# Side-chain swaps in a nanobody against guanylate kinase

The starting design was a 119-residue nanobody modelled against a bilaterian guanylate kinase. All the structures and outcomes here came from prediction, and none from experiment.

Target sequence: MVQKGPRPLVLCGPSGSGKSTLLKRLLKEFPDKFGFSVSHTTRAPRPGEKDGIHYHFTNKDDMLAAIEKGEFLETATFSGNMYGTSKKAVEHVRRTGRICVLDIEMEGVKQVKKTDLDPLLVFVMPPSIEELERRLRARNTEQEDALKKRLETAKREIEFGKF

Starting nanobody: QVKLQESGGGLVQPGGSLRLSCASSVPLLSLNSMGWYRQAPGKQRELVAGINQLGIAGYADSVKGRFTISRDDAKNTVFLQMNSLTTEDTAVYYCNAVIPGRYFSLDYWGQGTQVTVSS

Backbone model:
Amino acid sequence: MVQKGPRPLVLCGPSGSGKSTLLKRLLKEFPDKFGFSVSHTTRAPRPGEKDGIHYHFTNKDDMLAAIEKGEFLETATFSGNMYGTSKKAVEHVRRTGRICVLDIEMEGVKQVKKTDLDPLLVFVMPPSIEELERRLRARNTEQEDALKKRLETAKREIEFGKF
Amino acid sequence: QVKLQESGGGLVQPGGSLRLSCASSVPLLSLNSMGWYRQAPGKQRELVAGINQLGIAGYADSVKGRFTISRDDAKNTVFLQMNSLTTEDTAVYYCNAVIPGRYFSLDYWGQGTQVTVSS
């Protein structure tokens, strides 16, 4: 069960921590190594979103029932809405041989760690990362190269941790 | 960089058909969901059709039964077959890939291709 397919990559960190920048670079560098699952949510669709495409949009009662049935690897509540990563969604990605990327908070991380998926955890920790990146970039052009090297090092560690 | 390139737009008479293509620079399996949006002059961009990595499609009510979205993962291409076109379908059509997340979403957009339905 859990030993089939690559270890999931769990990204943890608040909004604006640089996770999207990291993912854009990972997709650029390793365009065939990563995959993403469609999450469940109780929030309403925004304009331009469609059920099953952007999220599995559901209601609180149905989500609580599915949690009781053990259909989720992790769930969390934030901003008044529930979110979850289903076991099926992760398995679909792993069956393609790709690293399933999970963008979840620490409560979800704790739940996934209790599974035998053996997740690779990457904490994108601002000490306010946006401020740190801004400060580093403001110093000179060489700071941009150092930032790129740190990102490349993280990519290599993720790649090696998979094998 | 992830790049999406649309093609297949053009001028067509009412009742006619067009097939739009969207080529991706990365495997579609490395993206989450793909979709087609359109924007008519003076209107907001609206979803036309979406397709997830399992091939399950969803459609706007205005195009159901006339449009078909499909994906060819081997060719990294998403298609939109548009049949029984009316003047209301005139718009710029955009290919989109979205990776939704709790703290962020990654959106990739093509340049758009013009579809004009006119007698």
């Amino acid at each position: 069960m859990v030993q089939k397919g690559p270890r999931p990559l769990v990204l943890c960190g608040p909004s604006g921590s640089g996770k999207s920048t990291l993912l854009k670079r990972l997709l650029k560098e390793f365009p065939d190594k990563f995959g993403f699952s469609v999450s469940h949510t109780t929030r309403a669709p925004r304009p331009g979103e469609k059920d099953g495409i952007h999220y599995h949009f559901t209601n609180k009662d149905d989500m609580l029932a599915a949690i009781e049935k053990g259909e989720f690897l992790e769930t969390a509540t934030f901003s008044g809405n529930m979110y979850g990563t289903s076991k099926k969604a992760v398995e679909h990605v792993r069956r393609t041989g790709r690293i399933c990327v999970l963008d979840i908070e620490m409560e979800g991380v704790k739940q996934v760690k209790k599974t035998d998926l053996d997740p690779l955890l990457v904490f994108v920790m601002p000490p306010s990362i946006e401020e740190l990146e801004r400060r580093l970039r403001a110093r000179n052009t060489e700071q941009e190269d150092a930032l790129k090297k740190r990102l490349e090092t993280a990519k290599r560690e993720i790649e090696f941790g998979k094998f | 960089q992830v790049k999406l390139q649309e093609s297949g737009g053009g001028l067509v008479q009412p009742g006619g058909s067009l097939r739009l293509s969207c080529a991706s620079s990365v495997p579609l399996l490395s993206l989450n969901s793909m979709g087609w949006y359109r924007q008519a002059p003076g209107k907001q961009r609206e979803l036309v059709a979406g397709i997830n990595q399992l091939g399950i499609a969803g459609y706007a009510d205005s195009v159901k039964g006339r449009f078909t979205i499909s994906r060819d993962d081997a060719k990294n291409t998403v298609f939109l077959q548009m049949n029984s076109l009316t003047t209301e379908d005139t718009a710029v059509y955009y290919c989109n890939a979205v990776i939704p997340g709790r703290y962020f979403s990654l959106d990739y957009w093509g340049q758009g291709t013009q579809v004009t339905v006119s007698s």

Residues are numbered sequentially along each chain, not by an antibody scheme.

CDR1 lay against the target's Pro31, Asp32 and Arg98, while CDR2 and the framework met its backbone at Phe36 and along the loop from Gly48 to His54. In CDR3, Arg102 formed salt bridges with target Glu74 and Glu105, and Phe104 rested against the target helix carrying Lys19, Ser20 and Leu23. Each step applied swaps to the running best.

## 1. Leu54Glu + Gly101Leu

With Leu54Glu + Gly101Leu, the model suggested that the binder may well hold the target more avidly. In CDR3, Gly101 had only grazed target Tyr55 and Asp103, whereas leucine reached Leu23, Phe36 and Asp103. In CDR2, Glu54 gave up the old leucine's contact with target His92. Filling a partly hydrophobic space at 101 is a plausible explanation, though neither swap was tested alone. Both were carried forward.

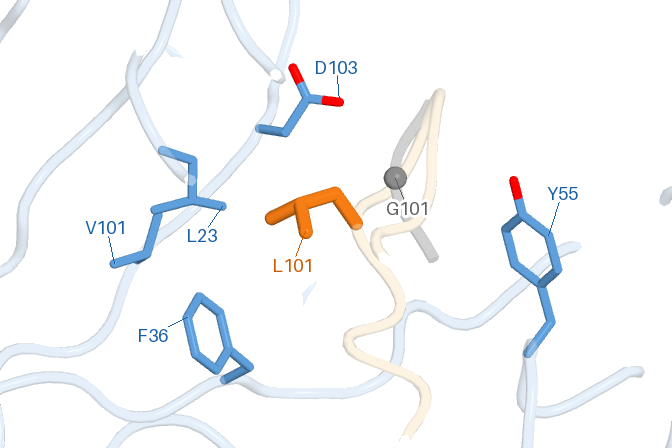
Gly101Leu beside target Leu23, Phe36 and Asp103, with the old residue in gray, the new one in orange and the target's residues in blue. Dashes in these pictures mark polar contacts in a single prediction; only those that persist from model to model count as bonds in the text.

## 2. Asn32Phe + Gln53Ile

The predicted effect of Asn32Phe + Gln53Ile on binding was unfavorable. Asn32 in CDR1 and Gln53 in CDR2 had each hydrogen-bonded to the backbone of target Phe36. Neither hydrophobic replacement could do that with its side chain, and neither found a lasting contact. CDR1 also lost contacts with target Pro31, Asp32 and Arg98, suggesting that the loop had shifted. The running best stood.

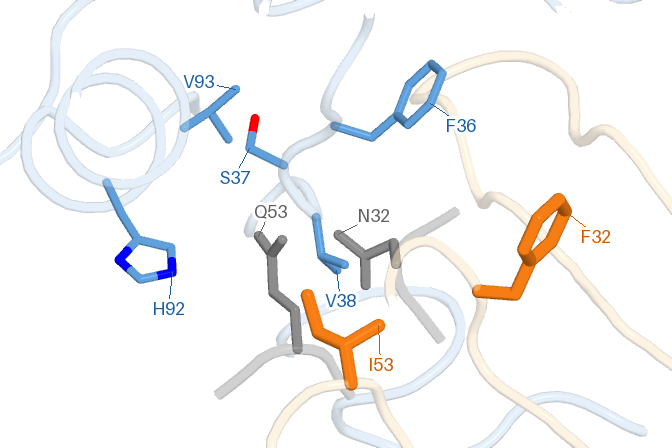
Asn32Phe + Gln53Ile near target Phe36, Ser37, Val38 and His92.

## 3. Asn32Thr + Tyr103Thr

After Asn32Thr + Tyr103Thr, predicted binding was better than that of the running best. The binder's Tyr103 had leaned on target Phe78 and hydrogen-bonded to Glu105. Threonine kept the backbone bond to target Asp103 and added side-chain bonds to Lys19 and Asp103, so a short hydroxyl group seemed to suit this charged spot. Thr32 only brushed target Phe36 and Val38, which implies that the asparagine's hydrogen bond was dispensable. Both swaps were kept.

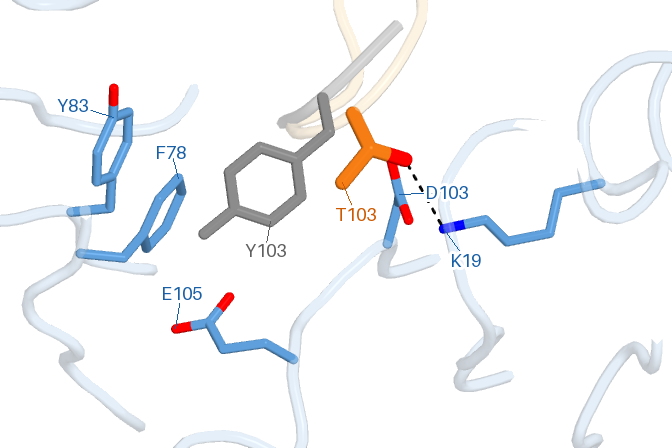
Tyr103Thr among target Lys19, Phe78, Asp103 and Glu105.

## 4. Ser33Ala + Ser105Arg

With Ser33Ala + Ser105Arg in place, affinity was expected to increase. Ser105 in CDR3 had lacked a steady partner, but arginine was long enough to form a salt bridge with target Glu49. Ala33 in CDR1 lost the serine's bond to the backbone of target Ile53 while still touching that residue, and framework Tyr37 gained a bond to the backbone of target Gly48. The new charge pair may have helped secure this loop. The pair joined the running best.

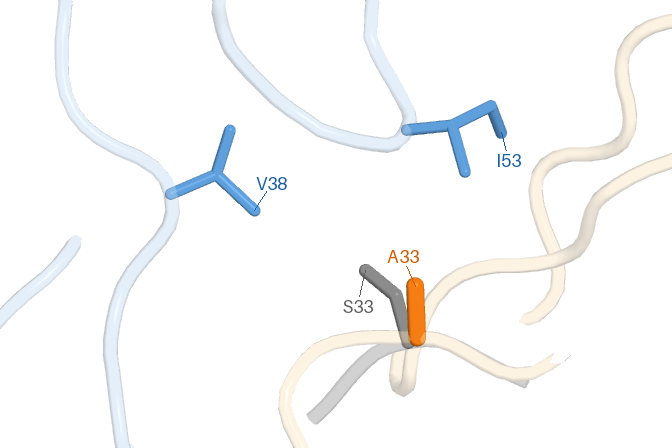
Ser33Ala next to target Val38 and Ile53.

## 5. Gly50Lys + Pro100Arg

Given Gly50Lys + Pro100Arg, the binder was predicted to bind far less avidly. The new lysine in CDR2 pressed against target Ile53, and Arg100 in CDR3 retained the proline's contacts with target His54 and Tyr55, but neither found a salt bridge. Binder Ala33 lost its contact with Ile53, and Ser30 and Tyr37 lost their bonds to the target backbone. The long, charged side chains probably crowded a close-fitting surface. Neither was kept.

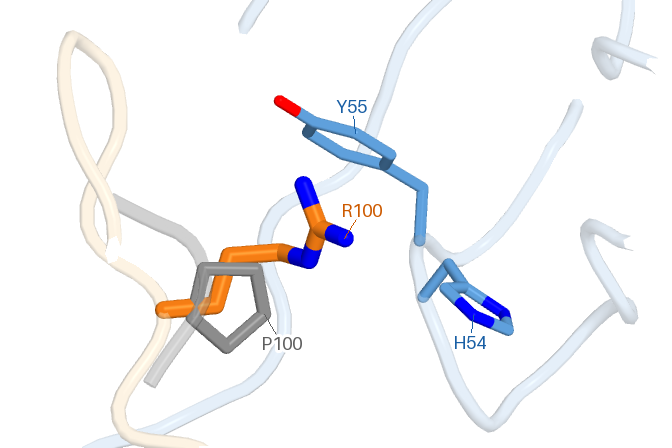
Pro100Arg against target His54 and Tyr55.

## 6. Arg102Glu + Leu106Asp

For Arg102Glu + Leu106Asp, the computed effect was strongly unfavorable. Arg102 had paired with target Glu74 and Glu105, and Leu106, also in CDR3, had lain against target Leu23 and Lys24. The model could not place the variant reliably, so its contacts cannot be read. Reversing a charge beside acidic residues while removing a hydrophobic contact would be a reasonable cause. The variant was dropped.

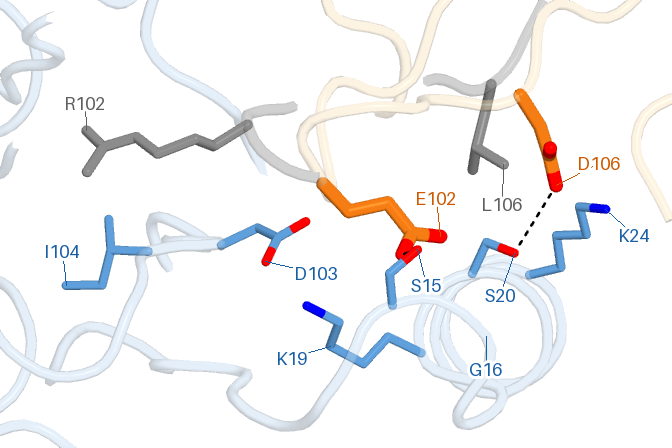
Arg102Glu + Leu106Asp, shown with target Lys19, Ser20, Lys24, Asp103 and Ile104.

## 7. Arg102Lys + Phe104Leu

Modelled binding after Arg102Lys + Phe104Leu was on par with that of the running best. Lysine preserved the salt bridges to target Glu74 and Glu105, losing only the contact with Ile104. Leu104 stayed against target Lys19 and Ser20 and made a backbone bond to Asp103, but no longer reached Leu23. Positive charge apparently mattered more than arginine's shape, and the aromatic ring seemed optional. The running best was unchanged.

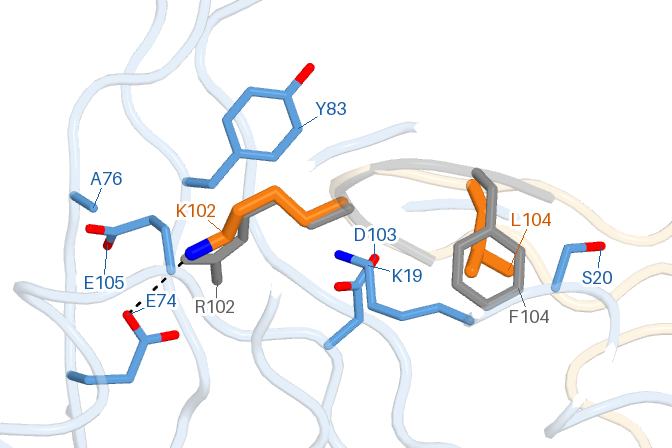
Arg102Lys + Phe104Leu with target Lys19, Ser20, Glu74, Asp103 and Glu105.

## 8. Pro27Val + Asn52Leu

Under Pro27Val + Asn52Leu, affinity was predicted to fall sharply. Valine in CDR1 touched target Asp32 as proline had. Leucine in CDR2 still met target Ile53 but could not reproduce Asn52's hydrogen bond to the backbone of target Gly52. Binder Ser30 also lost its bonds to target Pro31 and Arg98, and Tyr37 its bond to Gly48. Losing either the amide or proline's rigidity could have unsettled the fit. Both swaps were discarded.

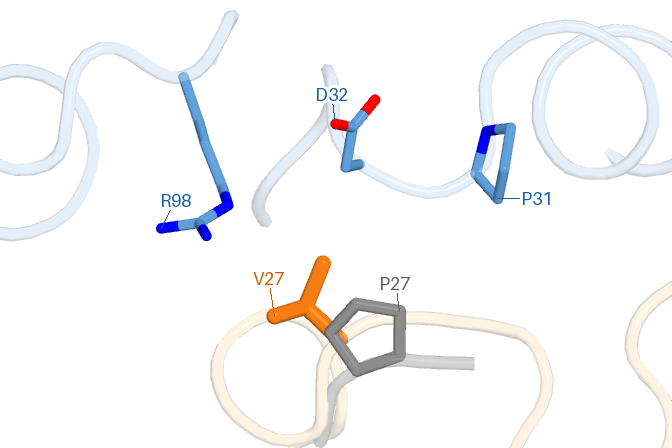
Pro27Val near target Pro31, Asp32 and Arg98.

## 9. Gln53Asn + Ala57Thr

With Gln53Asn + Ala57Thr, both in CDR2, the binder may well bind more avidly, according to the prediction. The shorter amide kept the hydrogen bond to the backbone of target Phe36, and the contact with target His92 became a hydrogen bond from the binder's backbone. Position 57 only skimmed target Ile53 before and after. A snugger polar fit at 53 is the likelier explanation, although the swaps were not separated. Both were carried forward.

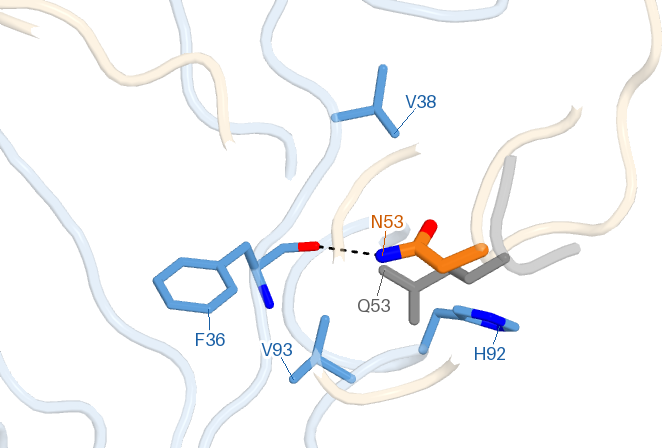
Gln53Asn beside target Phe36, Val38 and His92.

## 10. Pro27Phe + Asn53Met

Pro27Phe + Asn53Met had an unfavorable effect on predicted binding. Phe27 lost the proline's contact with target Asp32, and nearby Val26 and Leu29 lost their target contacts too. Met53 lay along target Phe36, Ser37 and Val38 but gave up the hydrogen bonds to Phe36 and His92. As with isoleucine in step 2, a hydrophobic group seemed a poor substitute for an amide facing exposed backbone. The running best stayed.

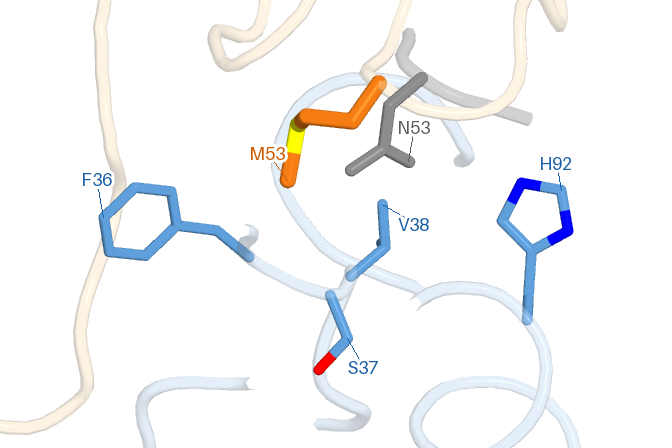
Asn53Met alongside target Phe36, Ser37, Val38 and His92.

## 11. Gly58Phe + Pro100Thr

Binding after Gly58Phe + Pro100Thr was computed to be worse than that of the running best. Phe58 in CDR2 leaned on target Lys50 and Ile53, which glycine had scarcely reached. Thr100 hydrogen-bonded to the backbone of target His54 but lost Tyr55. Framework Tyr37 and Leu47 both came away from target Gly48, so the added ring may have gained its contacts at the framework's expense. Neither swap was retained.

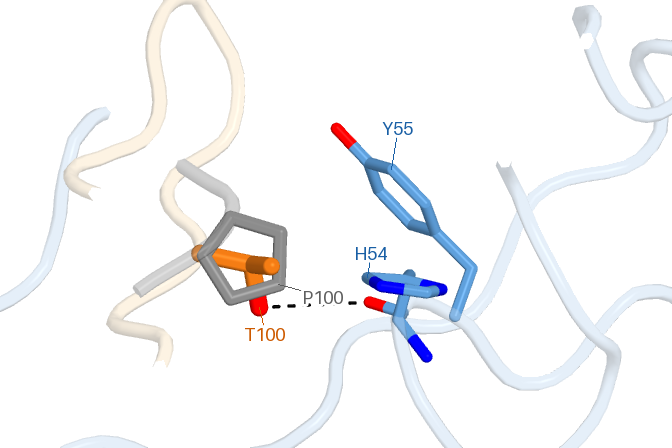
Pro100Thr next to target His54 and Tyr55.

## 12. Ser30Leu + Arg102Glu

With Ser30Leu + Arg102Glu, affinity was expected to decrease. Leu30 in CDR1 exchanged the serine's hydrogen bonds to target Pro31 and Arg98 for nonpolar contacts with Leu27, Pro31 and Phe34. Glu102 kept the backbone bond to target Asp103 but lost both salt bridges and put its negative charge near Glu74. Read with steps 6 and 7, this suggests that the site favors a cation, though glutamate was never tried alone. The pair was set aside.

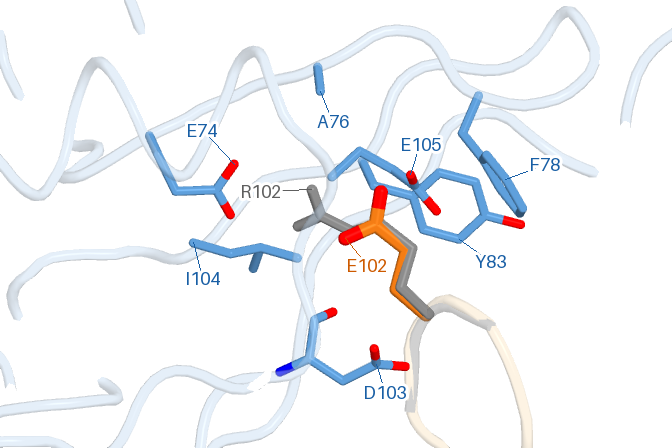
Arg102Glu among target Glu74, Tyr83, Asp103 and Glu105.

## 13. Leu29Phe + Tyr108Met

Carrying Leu29Phe + Tyr108Met, the binder was predicted to bind less avidly. Leu29 in CDR1 had touched target Thr96 and Arg98. Phenylalanine kept only Arg98, and neighboring Ser30 lost its hydrogen bond to that arginine. In CDR3, Met108 lacked even the tyrosine's faint contact with target Leu27. The ring at 29 may have fitted less well, but these small changes give no firm explanation. The running best remained.

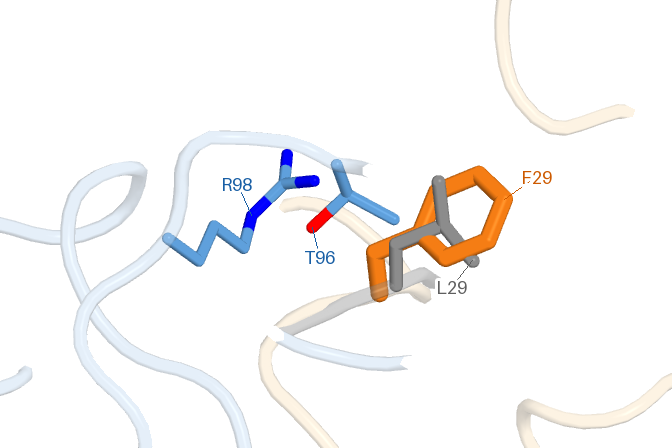
Leu29Phe by target Thr96 and Arg98.

## 14. Pro100Ile + Phe104Val

The modelled effect of Pro100Ile + Phe104Val was about neutral. Isoleucine covered target His54 and Tyr55 as proline had. Valine, like the earlier leucine, kept target Lys19 and Ser20, lost Leu23 and made a backbone bond to Asp103. Both positions appeared to tolerate other nonpolar side chains, so proline's ring was evidently not essential at 100. The swaps were not adopted.

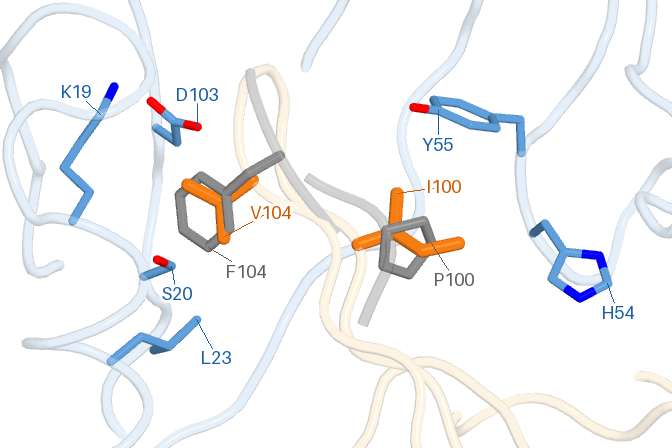
Pro100Ile + Phe104Val with target Lys19, Ser20, Leu23, His54 and Tyr55.

## 15. Ala33Glu + Arg105Lys

After Ala33Glu + Arg105Lys, predicted binding was far worse than that of the running best. Glu33 pushed against target Ile53 and His54, which alanine had only brushed, and bonded to the His54 backbone. Meanwhile binder Tyr37 lost target Gly48, and Asn52 lost its contact with Ile53. Lys105 did not maintain the salt bridge to target Glu49. Crowding at 33 and lysine's shorter reach could each have contributed. Both were rejected.

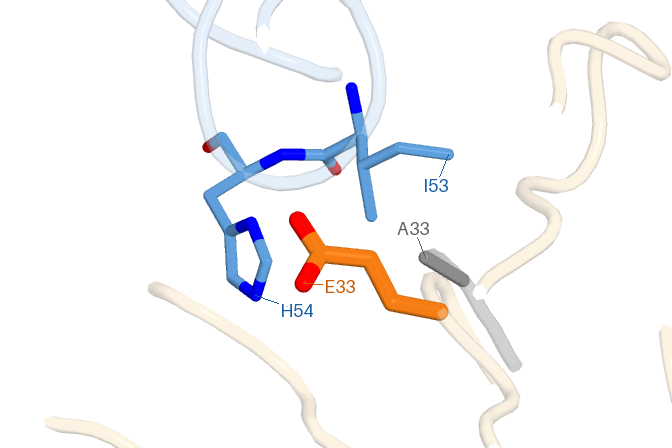
Ala33Glu against target Ile53 and His54.

## 16. Leu29Ile + Asn52Asp

In the case of Leu29Ile + Asn52Asp, affinity was expected to drop steeply. Ile29 kept target Arg98 but lost Thr96, as phenylalanine had. Asp52 still touched target Ile53 but lost Val38 and the bond to the Gly52 backbone. Aspartate resembles asparagine in shape but lacks its hydrogen-bond donor. Since leucine lost the same bond in step 8, that donor probably mattered. Neither swap was kept.

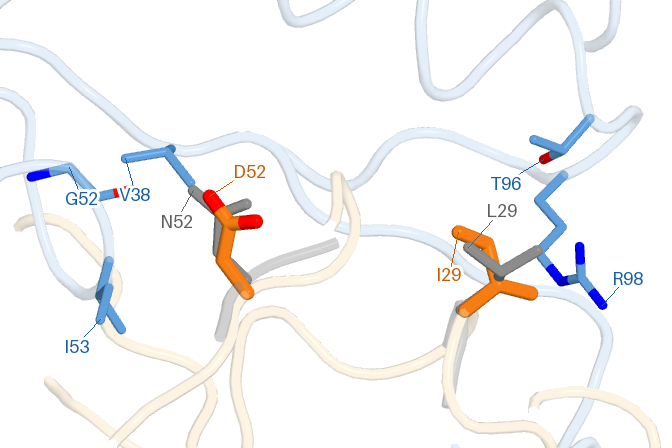
Leu29Ile + Asn52Asp with target Val38, Gly52, Ile53, Thr96 and Arg98.

## The overall best

The best design was the one from step 9, carrying Asn32Thr + Ser33Ala + Gln53Asn + Leu54Glu + Ala57Thr + Gly101Leu + Tyr103Thr + Ser105Arg. Its predicted binding was far better than that of the start, and its interface was modelled with confidence.

Final nanobody: QVKLQESGGGLVQPGGSLRLSCASSVPLLSLTAMGWYRQAPGKQRELVAGINNEGITGYADSVKGRFTISRDDAKNTVFLQMNSLTTEDTAVYYCNAVIPLRTFRLDYWGQGTQVTVSS

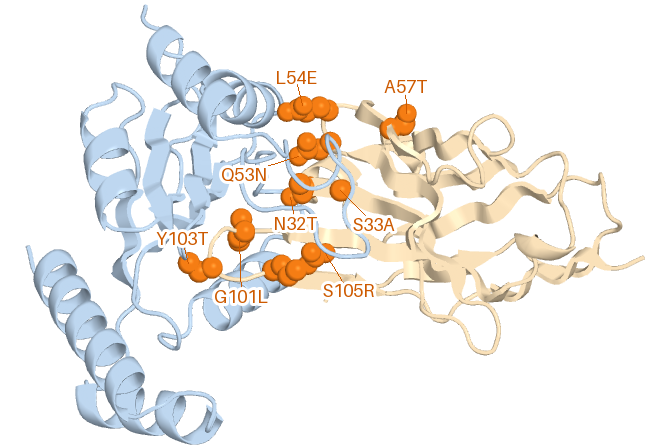
The whole final complex, with the target in pale blue, the binder in pale orange and the side chains that differ from the start as orange spheres.

## What this target wants

Because the swaps came in pairs, preferences at single positions are inferences. In CDR3, the predictions favor arginine or lysine at 102 facing target Glu74 and Glu105, threonine at 103 for target Lys19 and Asp103, and arginine at 105 for target Glu49. Around these they favor nonpolar side chains: proline or isoleucine at 100, leucine at 101 and 106, and phenylalanine, leucine or valine at 104.

In CDR2 they favor asparagine at 52 and 53, bonding to the target backbone at Gly52 and Phe36. In CDR1 they favor keeping Pro27, Leu29 and Ser30 against the target's Asp32, Thr96 and Arg98, with small residues at 32 and 33.

They argue against an acid at 102, against replacing the CDR2 amides with hydrophobic groups or Asn52 with aspartate, and against bulk at 33, 50 or 58. Larger residues at those last positions made new contacts, but each time framework Tyr37 lost its hold on target Gly48 and predicted binding fell.